# Swapping side chains on a minibinder for dephospho-CoA kinase

The target, a bacterial dephospho-CoA kinase: MLVIGLTGGIGTGKSEVARLLKAQGAALVGADELGHEAYKPQSKGWHQVVEAFGPEVLTSSGEVDRQTLGKIVFADRAKLEALNRIVHPLIGEAIRDRIGVLAQKGTAVVVVEAALLLEAGWDVHVDEIWVTVAAEDEAVARAVSRGRLTEEEARVRVRSQMAQEDRVERASVVIDNNGSLEELQGRIASLWRQRIDQKP

The starting minibinder, 80 residues long: MGERTIRVGDATYTLSFYRDEDGESGVSLSSDRPISPRFQRAVVSAMRLAFPFLYPDEGDFEQAAKDHEQALREFLEEER

Predicted complex (target, then binder):
Amino acid sequence: MLVIGLTGGIGTGKSEVARLLKAQGAALVGADELGHEAYKPQSKGWHQVVEAFGPEVLTSSGEVDRQTLGKIVFADRAKLEALNRIVHPLIGEAIRDRIGVLAQKGTAVVVVEAALLLEAGWDVHVDEIWVTVAAEDEAVARAVSRGRLTEEEARVRVRSQMAQEDRVERASVVIDNNGSLEELQGRIASLWRQRIDQKP
Amino acid sequence: MGERTIRVGDATYTLSFYRDEDGESGVSLSSDRPISPRFQRAVVSAMRLAFPFLYPDEGDFEQAAKDHEQALREFLEEER
């Protein structure tokens, strides 16, 4: 089984590449979806949050009050970092567990789709890191076209994230998305044949 | 979208919380003065890592922006 970690910046087409890989036969694991389970009452994450921040971050029903927790951690940089040290390893464990389930089902290819793959350290769970890239002007143009943004607003968003060259340094495969959807689709089909369909 | 603009000295900083067209949550920082790309990314990275888990609904983004004002001031003081 091949496990691909798929990441990329705003406007580089990460979600489109994930969709194309699924169409080729990959199973998708979305890291953001696994995050919703992190705070369930009596979960490991719930206990760690209560231990770190006290029971005052709970609602009357015993759920984590996300707004109260947010006010606490975003007023204090050290507490923000403490929350991140709790949440991201828990999601990493969920990713690993999901991959294990797919492996037992005989899944050939798994794609872990995560915008924060590298920042959160989840790349330790994957065999290959695939990075979508686009020229800044193209990424900005796509964000403007899709997001009802000014060019300036889109450029601020693109430049606020992890630098594309830092992602590329970590990449096993770089997927250039400066062209049409048809060109991207052809690139993905070719990569699939080269790295996955190589069965004797 | 949620947004807060603050003034520190003679500079204005805008912190924005949004969900993009692909449904992914994001944070951006801008200023009417040049800011170091390294500093900009450090602030955004710290906030972006926690943000989507604390504010899952777009209705909460205005409150997220309000809640981050003090943290942004602390980051700016350290940049000094």
């Amino acid at each position: 089984m091949l496990v691909i970690g798929l990441t990329g910046g705003i406007g580089t087409g990460k979600s489109e590449v994930a969709r194309l890989l699924k169409a080729q036969g990959a199973a998708l694991v979305g890291a953001d979806e696994l995050g919703h389970e992190a705070y369930k009452p009596q979960s490991k994450g719930w206990h760690q949050v209560v231990e770190a921040f006290g029971p005052e971050v709970l609602t009357s029903s015993g759920e984590v009050d996300r707004q109260t927790l947010g006010k606490i951690v975003f007023a204090d940089r050290a507490k923000l970092e403490a929350l991140n040290r709790i949440v991201h390893p828990l999601i990493g464990e969920a990713i690993r567990d999901r991959i294990g389930v797919l492996a037992q089902k005989g899944t050939a290819v798994v794609v872990v789709e995560a915008a924060l793959l590298l920042e959160a350290g989840w790349d330790v769970h994957v065999d290959e890191i695939w990075v979508t890239v686009a020229a800044e002007d193209e990424a900005v143009a796509r964000a403007v076209s899709r997001g009802r943004l000014t060019e300036e607003e889109a450029r601020v968003r693109v430049r606020s994230q992890m630098a594309q060259e830092d992602r590329v340094e970590r990449a096993s495969v770089v997927i250039d998305n400066n062209g049409s959807l048809e060109e991207l689709q052809g690139r993905i089909a070719s990569l699939w044949r080269q790295r996955i369909d190589q069965k004797p | 979208m949620g947004e807060r603009t603050i003034r520190v000295g003679d500079a204005t900083y805008t912190l924005s919380f949004y969900r993009d067209e692909d449904g992914e949550s994001g944070v951006s920082l801008s200023s009417d003065r040049p800011i170091s790309p390294r500093f900009q990314r450090a602030v955004v990275s710290a906030m972006r890592l926690a943000f989507p888990f604390l504010y899952p609904d777009e209705g909460d983004f205005e409150q997220a922006a309000k809640d981050h004002e003090q943290a942004l001031r602390e980051f700016l003081e350290e940049e000094r």

The site is mostly helical. It includes the target's hydrophobic Phe74, Leu80, Val87 and Leu116, its charged Lys14, Asp32, Arg77 and Arg146, and a stretch from Val156 to Ala163. The binder meets it with two helices, strands and loops. All structures and outcomes here come from computation, and none from measurement.

Each candidate makes one swap in the reference, the best design so far.

## Phenylalanine 75 to tyrosine

What does a hydroxyl on this ring in the binder's second helix do? The candidate scores level with the start and is set aside. Either ring lies against the target's Arg77, and the hydroxyl finds no new partner.

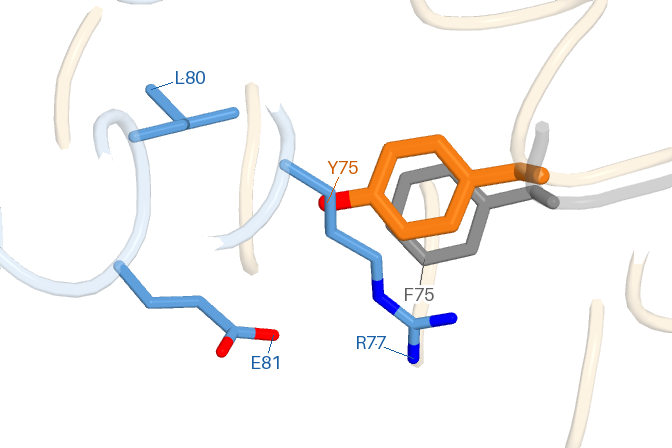
Phenylalanine 75 to tyrosine, with the old side chain gray, the new one orange, and the target's Arg77, Leu80 and Glu81 blue. In every panel, a dashed line is a polar contact in that particular model; the text follows the consensus of the predictions, so the two can differ.

## Alanine 71 to leucine

How does a larger side chain fare a turn earlier in that helix? It brings a predicted gain, and this candidate becomes the reference. Leucine keeps alanine's packing and backbone hydrogen bond with the target's Phe74 and also reaches Arg77. The wider coverage may help, though contacts shift elsewhere too: the binder's Arg41 gains a hydrogen bond to the backbone of target Gln161.

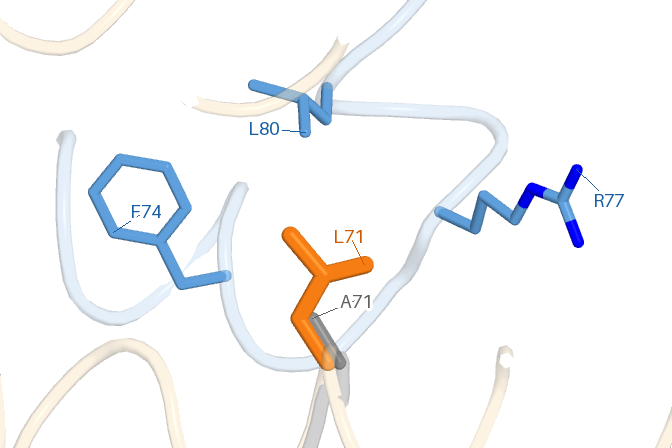
Alanine 71 to leucine, beside the target's Phe74, Arg77 and Leu80.

## Aspartate 22 to glutamate

Does the length of this loop acid matter? The modelled interaction hardly changes, so aspartate stays. Both acids hydrogen-bond to the target's Ser15 and form a salt bridge with its Arg146, suggesting that either length serves.

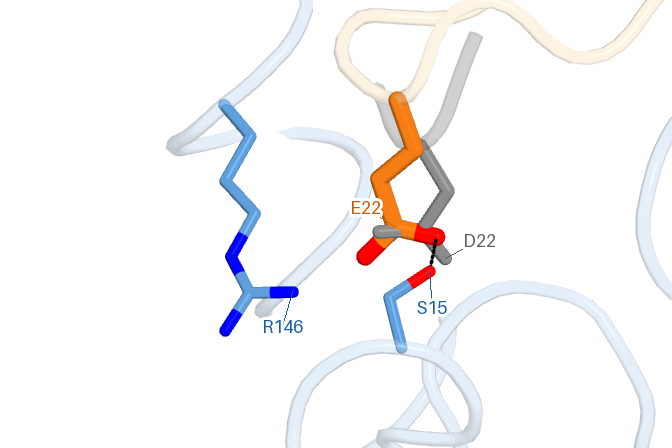
Aspartate 22 to glutamate, with the target's Ser15 and Arg146.

## Arginine 41 to leucine

What if this position in the first helix turns hydrophobic? The predicted loss is large, and arginine stays. Arginine rests against the target's Gln161 and Ala163 and donates hydrogen bonds to the backbone of Arg159 and Gln161. Leucine's side chain cannot make such bonds, a plausible cause, but this candidate cannot be placed reliably on the target, so its contacts are unknown.

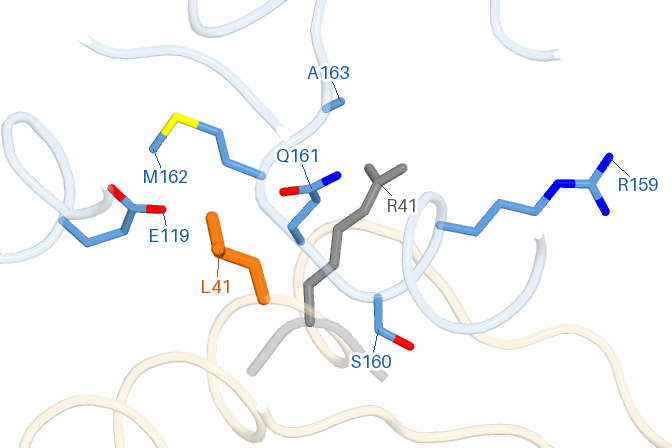
Arginine 41 to leucine, with the target's Glu119 and Arg159 through Ala163.

## Glutamine 40 to glutamate

Can an acid replace the neighbouring amide? This candidate is expected to be a weaker binder and is dropped. Both side chains touch and hydrogen-bond to the target's Ser160, so local contacts do not explain the result. The added charge may contribute, as may a lost hydrogen bond between the backbone of binder Leu49 and target His88.

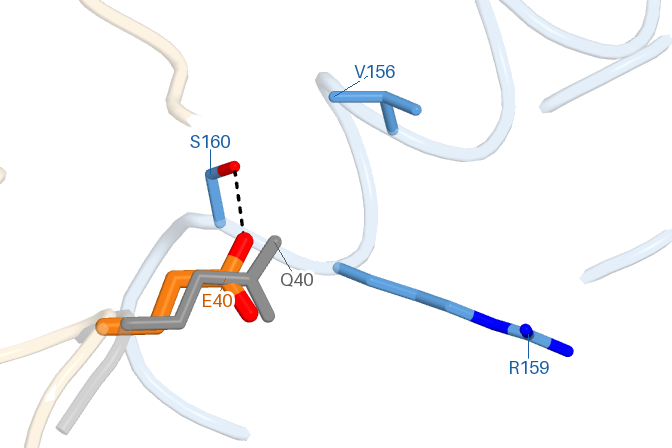
Glutamine 40 to glutamate, near the target's Val156, Arg159 and Ser160.

## Phenylalanine 53 to tyrosine

How does a more polar ring do late in the first helix? It scores about the same as the reference, which keeps phenylalanine. Tyrosine still touches the target's Val87, trades Tyr39 for Gly35 and Ile91, and hydrogen-bonds through its backbone to Arg66. Different contacts need not be better ones.

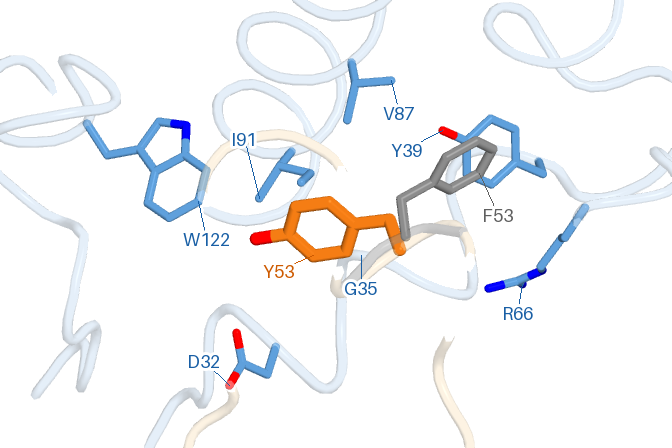
Phenylalanine 53 to tyrosine, among the target's Gly35, Tyr39, Arg66, Val87 and Ile91.

## Histidine 68 to serine

What follows from shrinking this residue in the second helix? The modelled interaction gets stronger, and serine is carried forward. Like histidine, it touches the target's Phe74. Elsewhere, the binder's Phe17, Leu49 and Leu54 gain contact with the target's Phe74, Leu116 and Gly70, respectively, so the smaller residue may let the surfaces settle together.

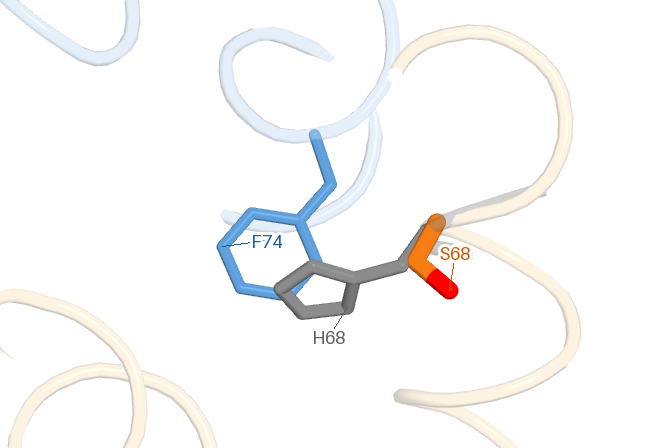
Histidine 68 to serine, next to the target's Phe74.

## Serine 45 to tyrosine

And what about enlarging a residue in the middle of the first helix? The candidate scores above the reference and replaces it. Serine has no steady partner, whereas tyrosine lies against the target's Leu116, Glu119 and Ala120, probably filling unused space. Among other shifts, binder Arg48 gains a salt bridge with target Asp32, while binder Ala50 loses its backbone hydrogen bond to target Asn84.

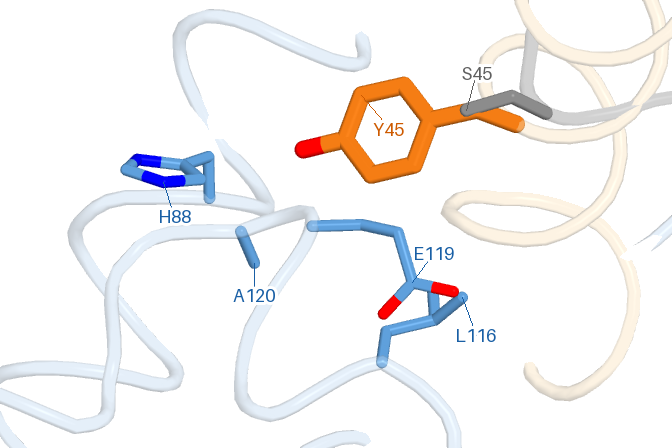
Serine 45 to tyrosine, with the target's His88, Leu116, Glu119 and Ala120.

## Tyrosine 45 to methionine

Can a flexible chain do the same job as that ring? The result is a predicted loss, so tyrosine remains. Of the ring's target partners, methionine keeps only Glu119, and the salt bridge from binder Arg48 to target Asp32 disappears. Taken with serine, this suggests that the patch rewards a broad side chain.

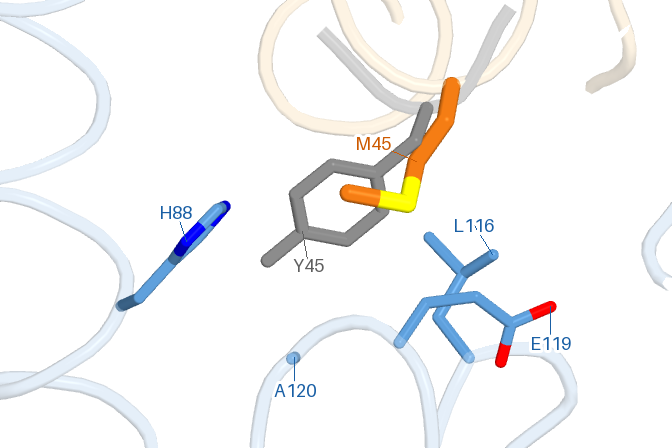
Tyrosine 45 to methionine, with the target's His88, Leu116, Glu119 and Ala120.

## Alanine 50 to valine

What does added bulk do farther along the first helix? Predicted binding is essentially unchanged, and alanine stays. Alanine only grazes the target, while valine sits against its Leu83 and Val87. However, binder Leu54 loses contact with target Phe74 and Leu83, so the effects may cancel.

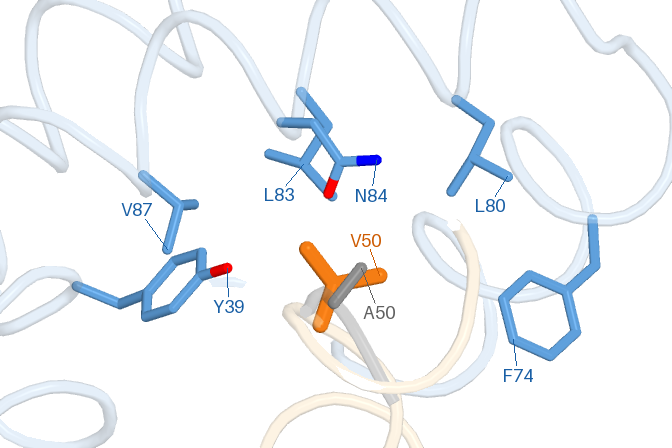
Alanine 50 to valine, near the target's Phe74, Leu80, Leu83, Asn84 and Val87.

## Phenylalanine 75 to tyrosine, revisited

Does this swap behave differently now that the binder carries Leu71, Ser68 and Tyr45? Again it scores level with the reference and is not kept. The target's Arg77 remains the partner of either ring.

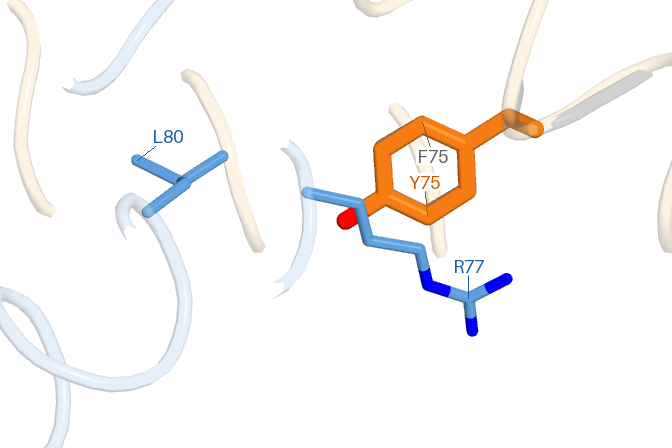
Phenylalanine 75 to tyrosine, beside the target's Arg77 and Leu80.

## Leucine 71 to alanine

What happens when the earlier swap here is undone? The modelled interaction holds steady, and the reference retains leucine. Alanine gives up the target's Arg77 and Leu80 but makes a backbone hydrogen bond with Phe74, while binder Met47 gains contact with target Phe74 and Leu80. That may compensate, and leucine's earlier advantage appears to depend on its surroundings.

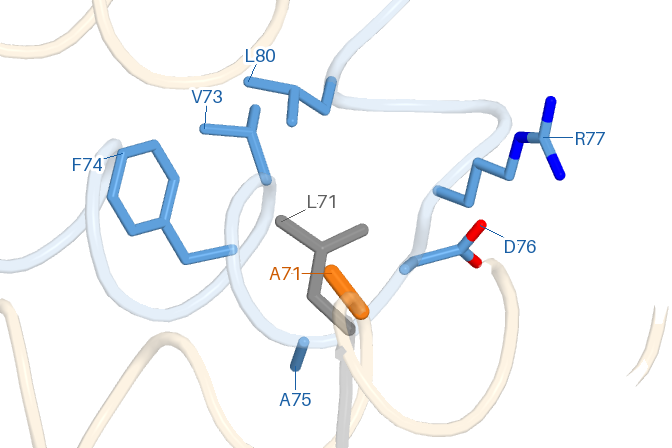
Leucine 71 to alanine, with the target's Val73 through Arg77 and Leu80.

## Serine 30 to histidine

Does a ring on the third strand make a difference? There is no clear predicted gain or loss, so serine stays. Despite its size, histidine simply touches the same target residue, Val156.

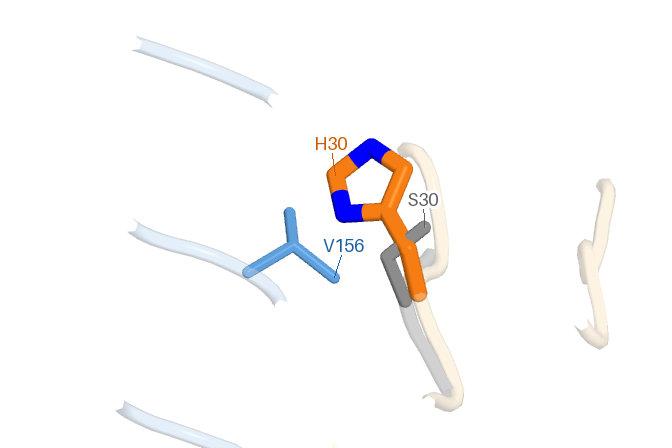
Serine 30 to histidine, next to the target's Val156.

## Glutamate 21 to phenylalanine

How does an aromatic residue compare with an acid in this loop? The two score about alike, and glutamate is retained. Glutamate touches the target's Arg146 and hydrogen-bonds to the backbone of Gly147. Phenylalanine spreads over both, plus Arg142 and Ala143, but forfeits the bond, apparently an even trade.

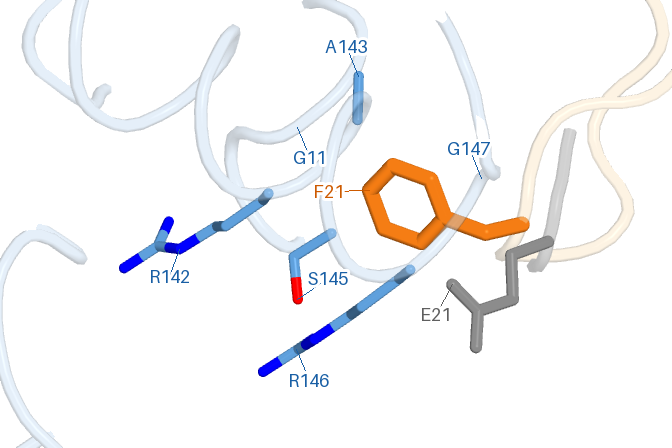
Glutamate 21 to phenylalanine, with the target's Arg142, Ala143, Arg146 and Gly147.

## Tyrosine 18 to phenylalanine

Does this hydroxyl on the second strand contribute? The candidate is expected to bind about as well without it, and the reference stands. Both rings lie against the target's Ile10 and Arg157, so the ring itself seems to supply the contact.

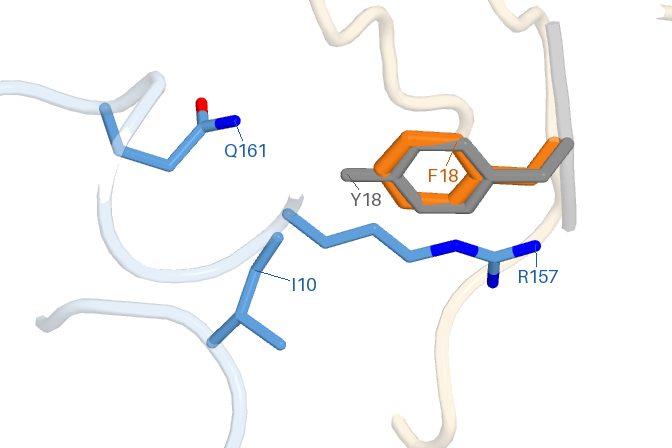
Tyrosine 18 to phenylalanine, near the target's Ile10, Arg157 and Gln161.

## Glutamine 40 to proline

What does a rigid residue do early in the first helix? It scores below the reference and is discarded. Glutamine rests on the target's Ser160, which proline only brushes, and binder Tyr45 and Leu49 lose target Ala120 and Val87, respectively. Proline lacks a backbone amide hydrogen and may disturb how the helix sits.

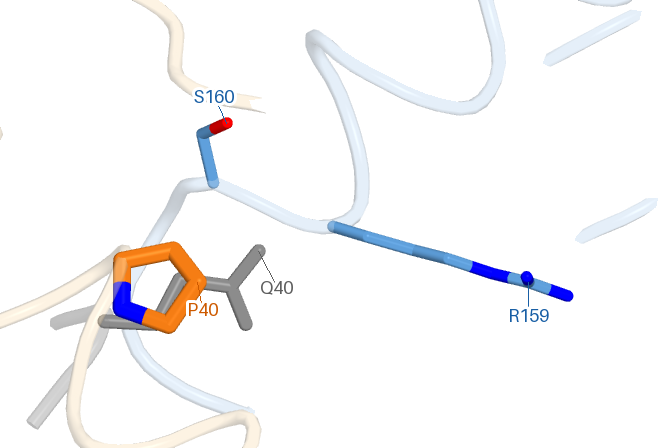
Glutamine 40 to proline, beside the target's Arg159 and Ser160.

## Methionine 47 to leucine

How does a branched chain fare at this first-helix position? Predicted binding stays about level, and methionine remains. Methionine skims the target's Phe74 and Leu80, while leucine makes fuller contact with Phe74. That ring already has several binder partners, so another may add little.

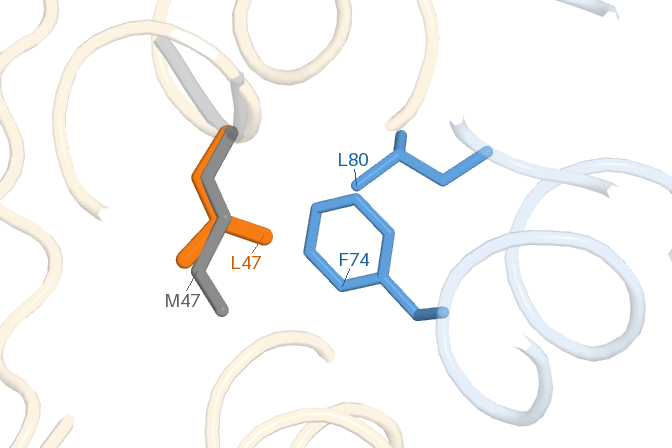
Methionine 47 to leucine, with the target's Phe74 and Leu80.

## Glutamate 21 to tyrosine

What if the ring tried in this loop carries a hydroxyl? The candidate scores on a par with the reference and is not adopted. Like phenylalanine, tyrosine covers the target's Arg142, Ala143, Arg146 and Gly147 without replacing glutamate's hydrogen bond.

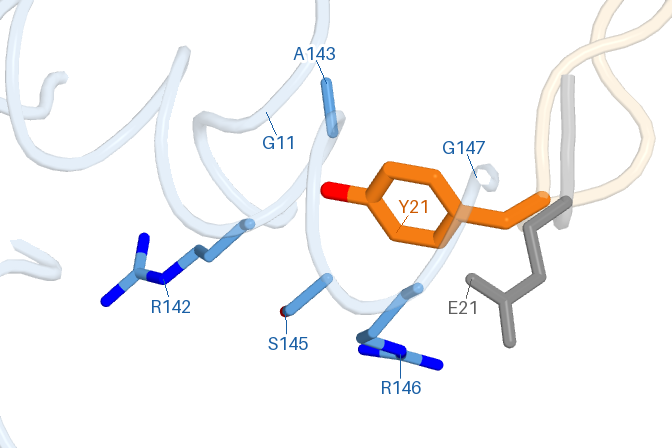
Glutamate 21 to tyrosine, with the target's Arg142, Ala143, Arg146 and Gly147.

## What does this target want from a binder?

The best design combines serine 45 to tyrosine, histidine 68 to serine and alanine 71 to leucine. It scores far above the start, and its interface is predicted with confidence.

Its sequence: MGERTIRVGDATYTLSFYRDEDGESGVSLSSDRPISPRFQRAVVYAMRLAFPFLYPDEGDFEQAAKDSEQLLREFLEEER

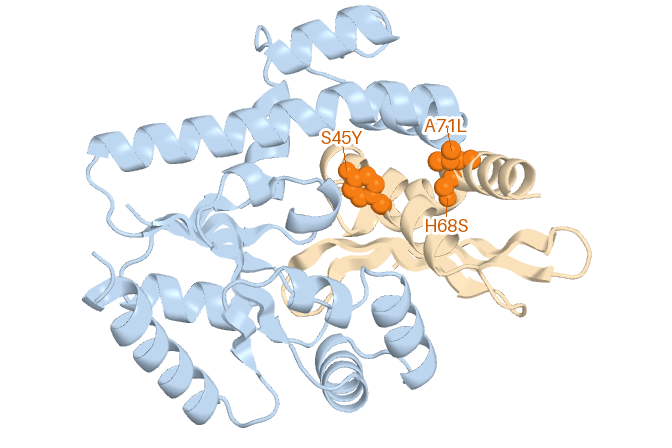
The final complex, with the target pale blue, the binder pale orange, and side chains that differ from the start as orange spheres.

On the binder's first helix, the predictions favor glutamine at 40 against target Ser160, arginine at 41 to hydrogen-bond with the target backbone at Gln161, and a broad tyrosine ring at 45 over target Leu116, Glu119 and Ala120. On the second helix, near target Phe74 and Arg77, they favor a small serine at 68 and leucine at 71, although alanine does about as well at 71 once the other swaps are present.

The predictions tolerate either phenylalanine or tyrosine at binder positions 18, 53 and 75, either acid at 22, and glutamate or either of those rings at 21. Extra bulk at 30 or 50 and leucine at 47 bring no clear benefit. The swaps they advise against are glutamate or proline at 40, methionine in place of tyrosine at 45 and, above all, leucine in place of Arg41.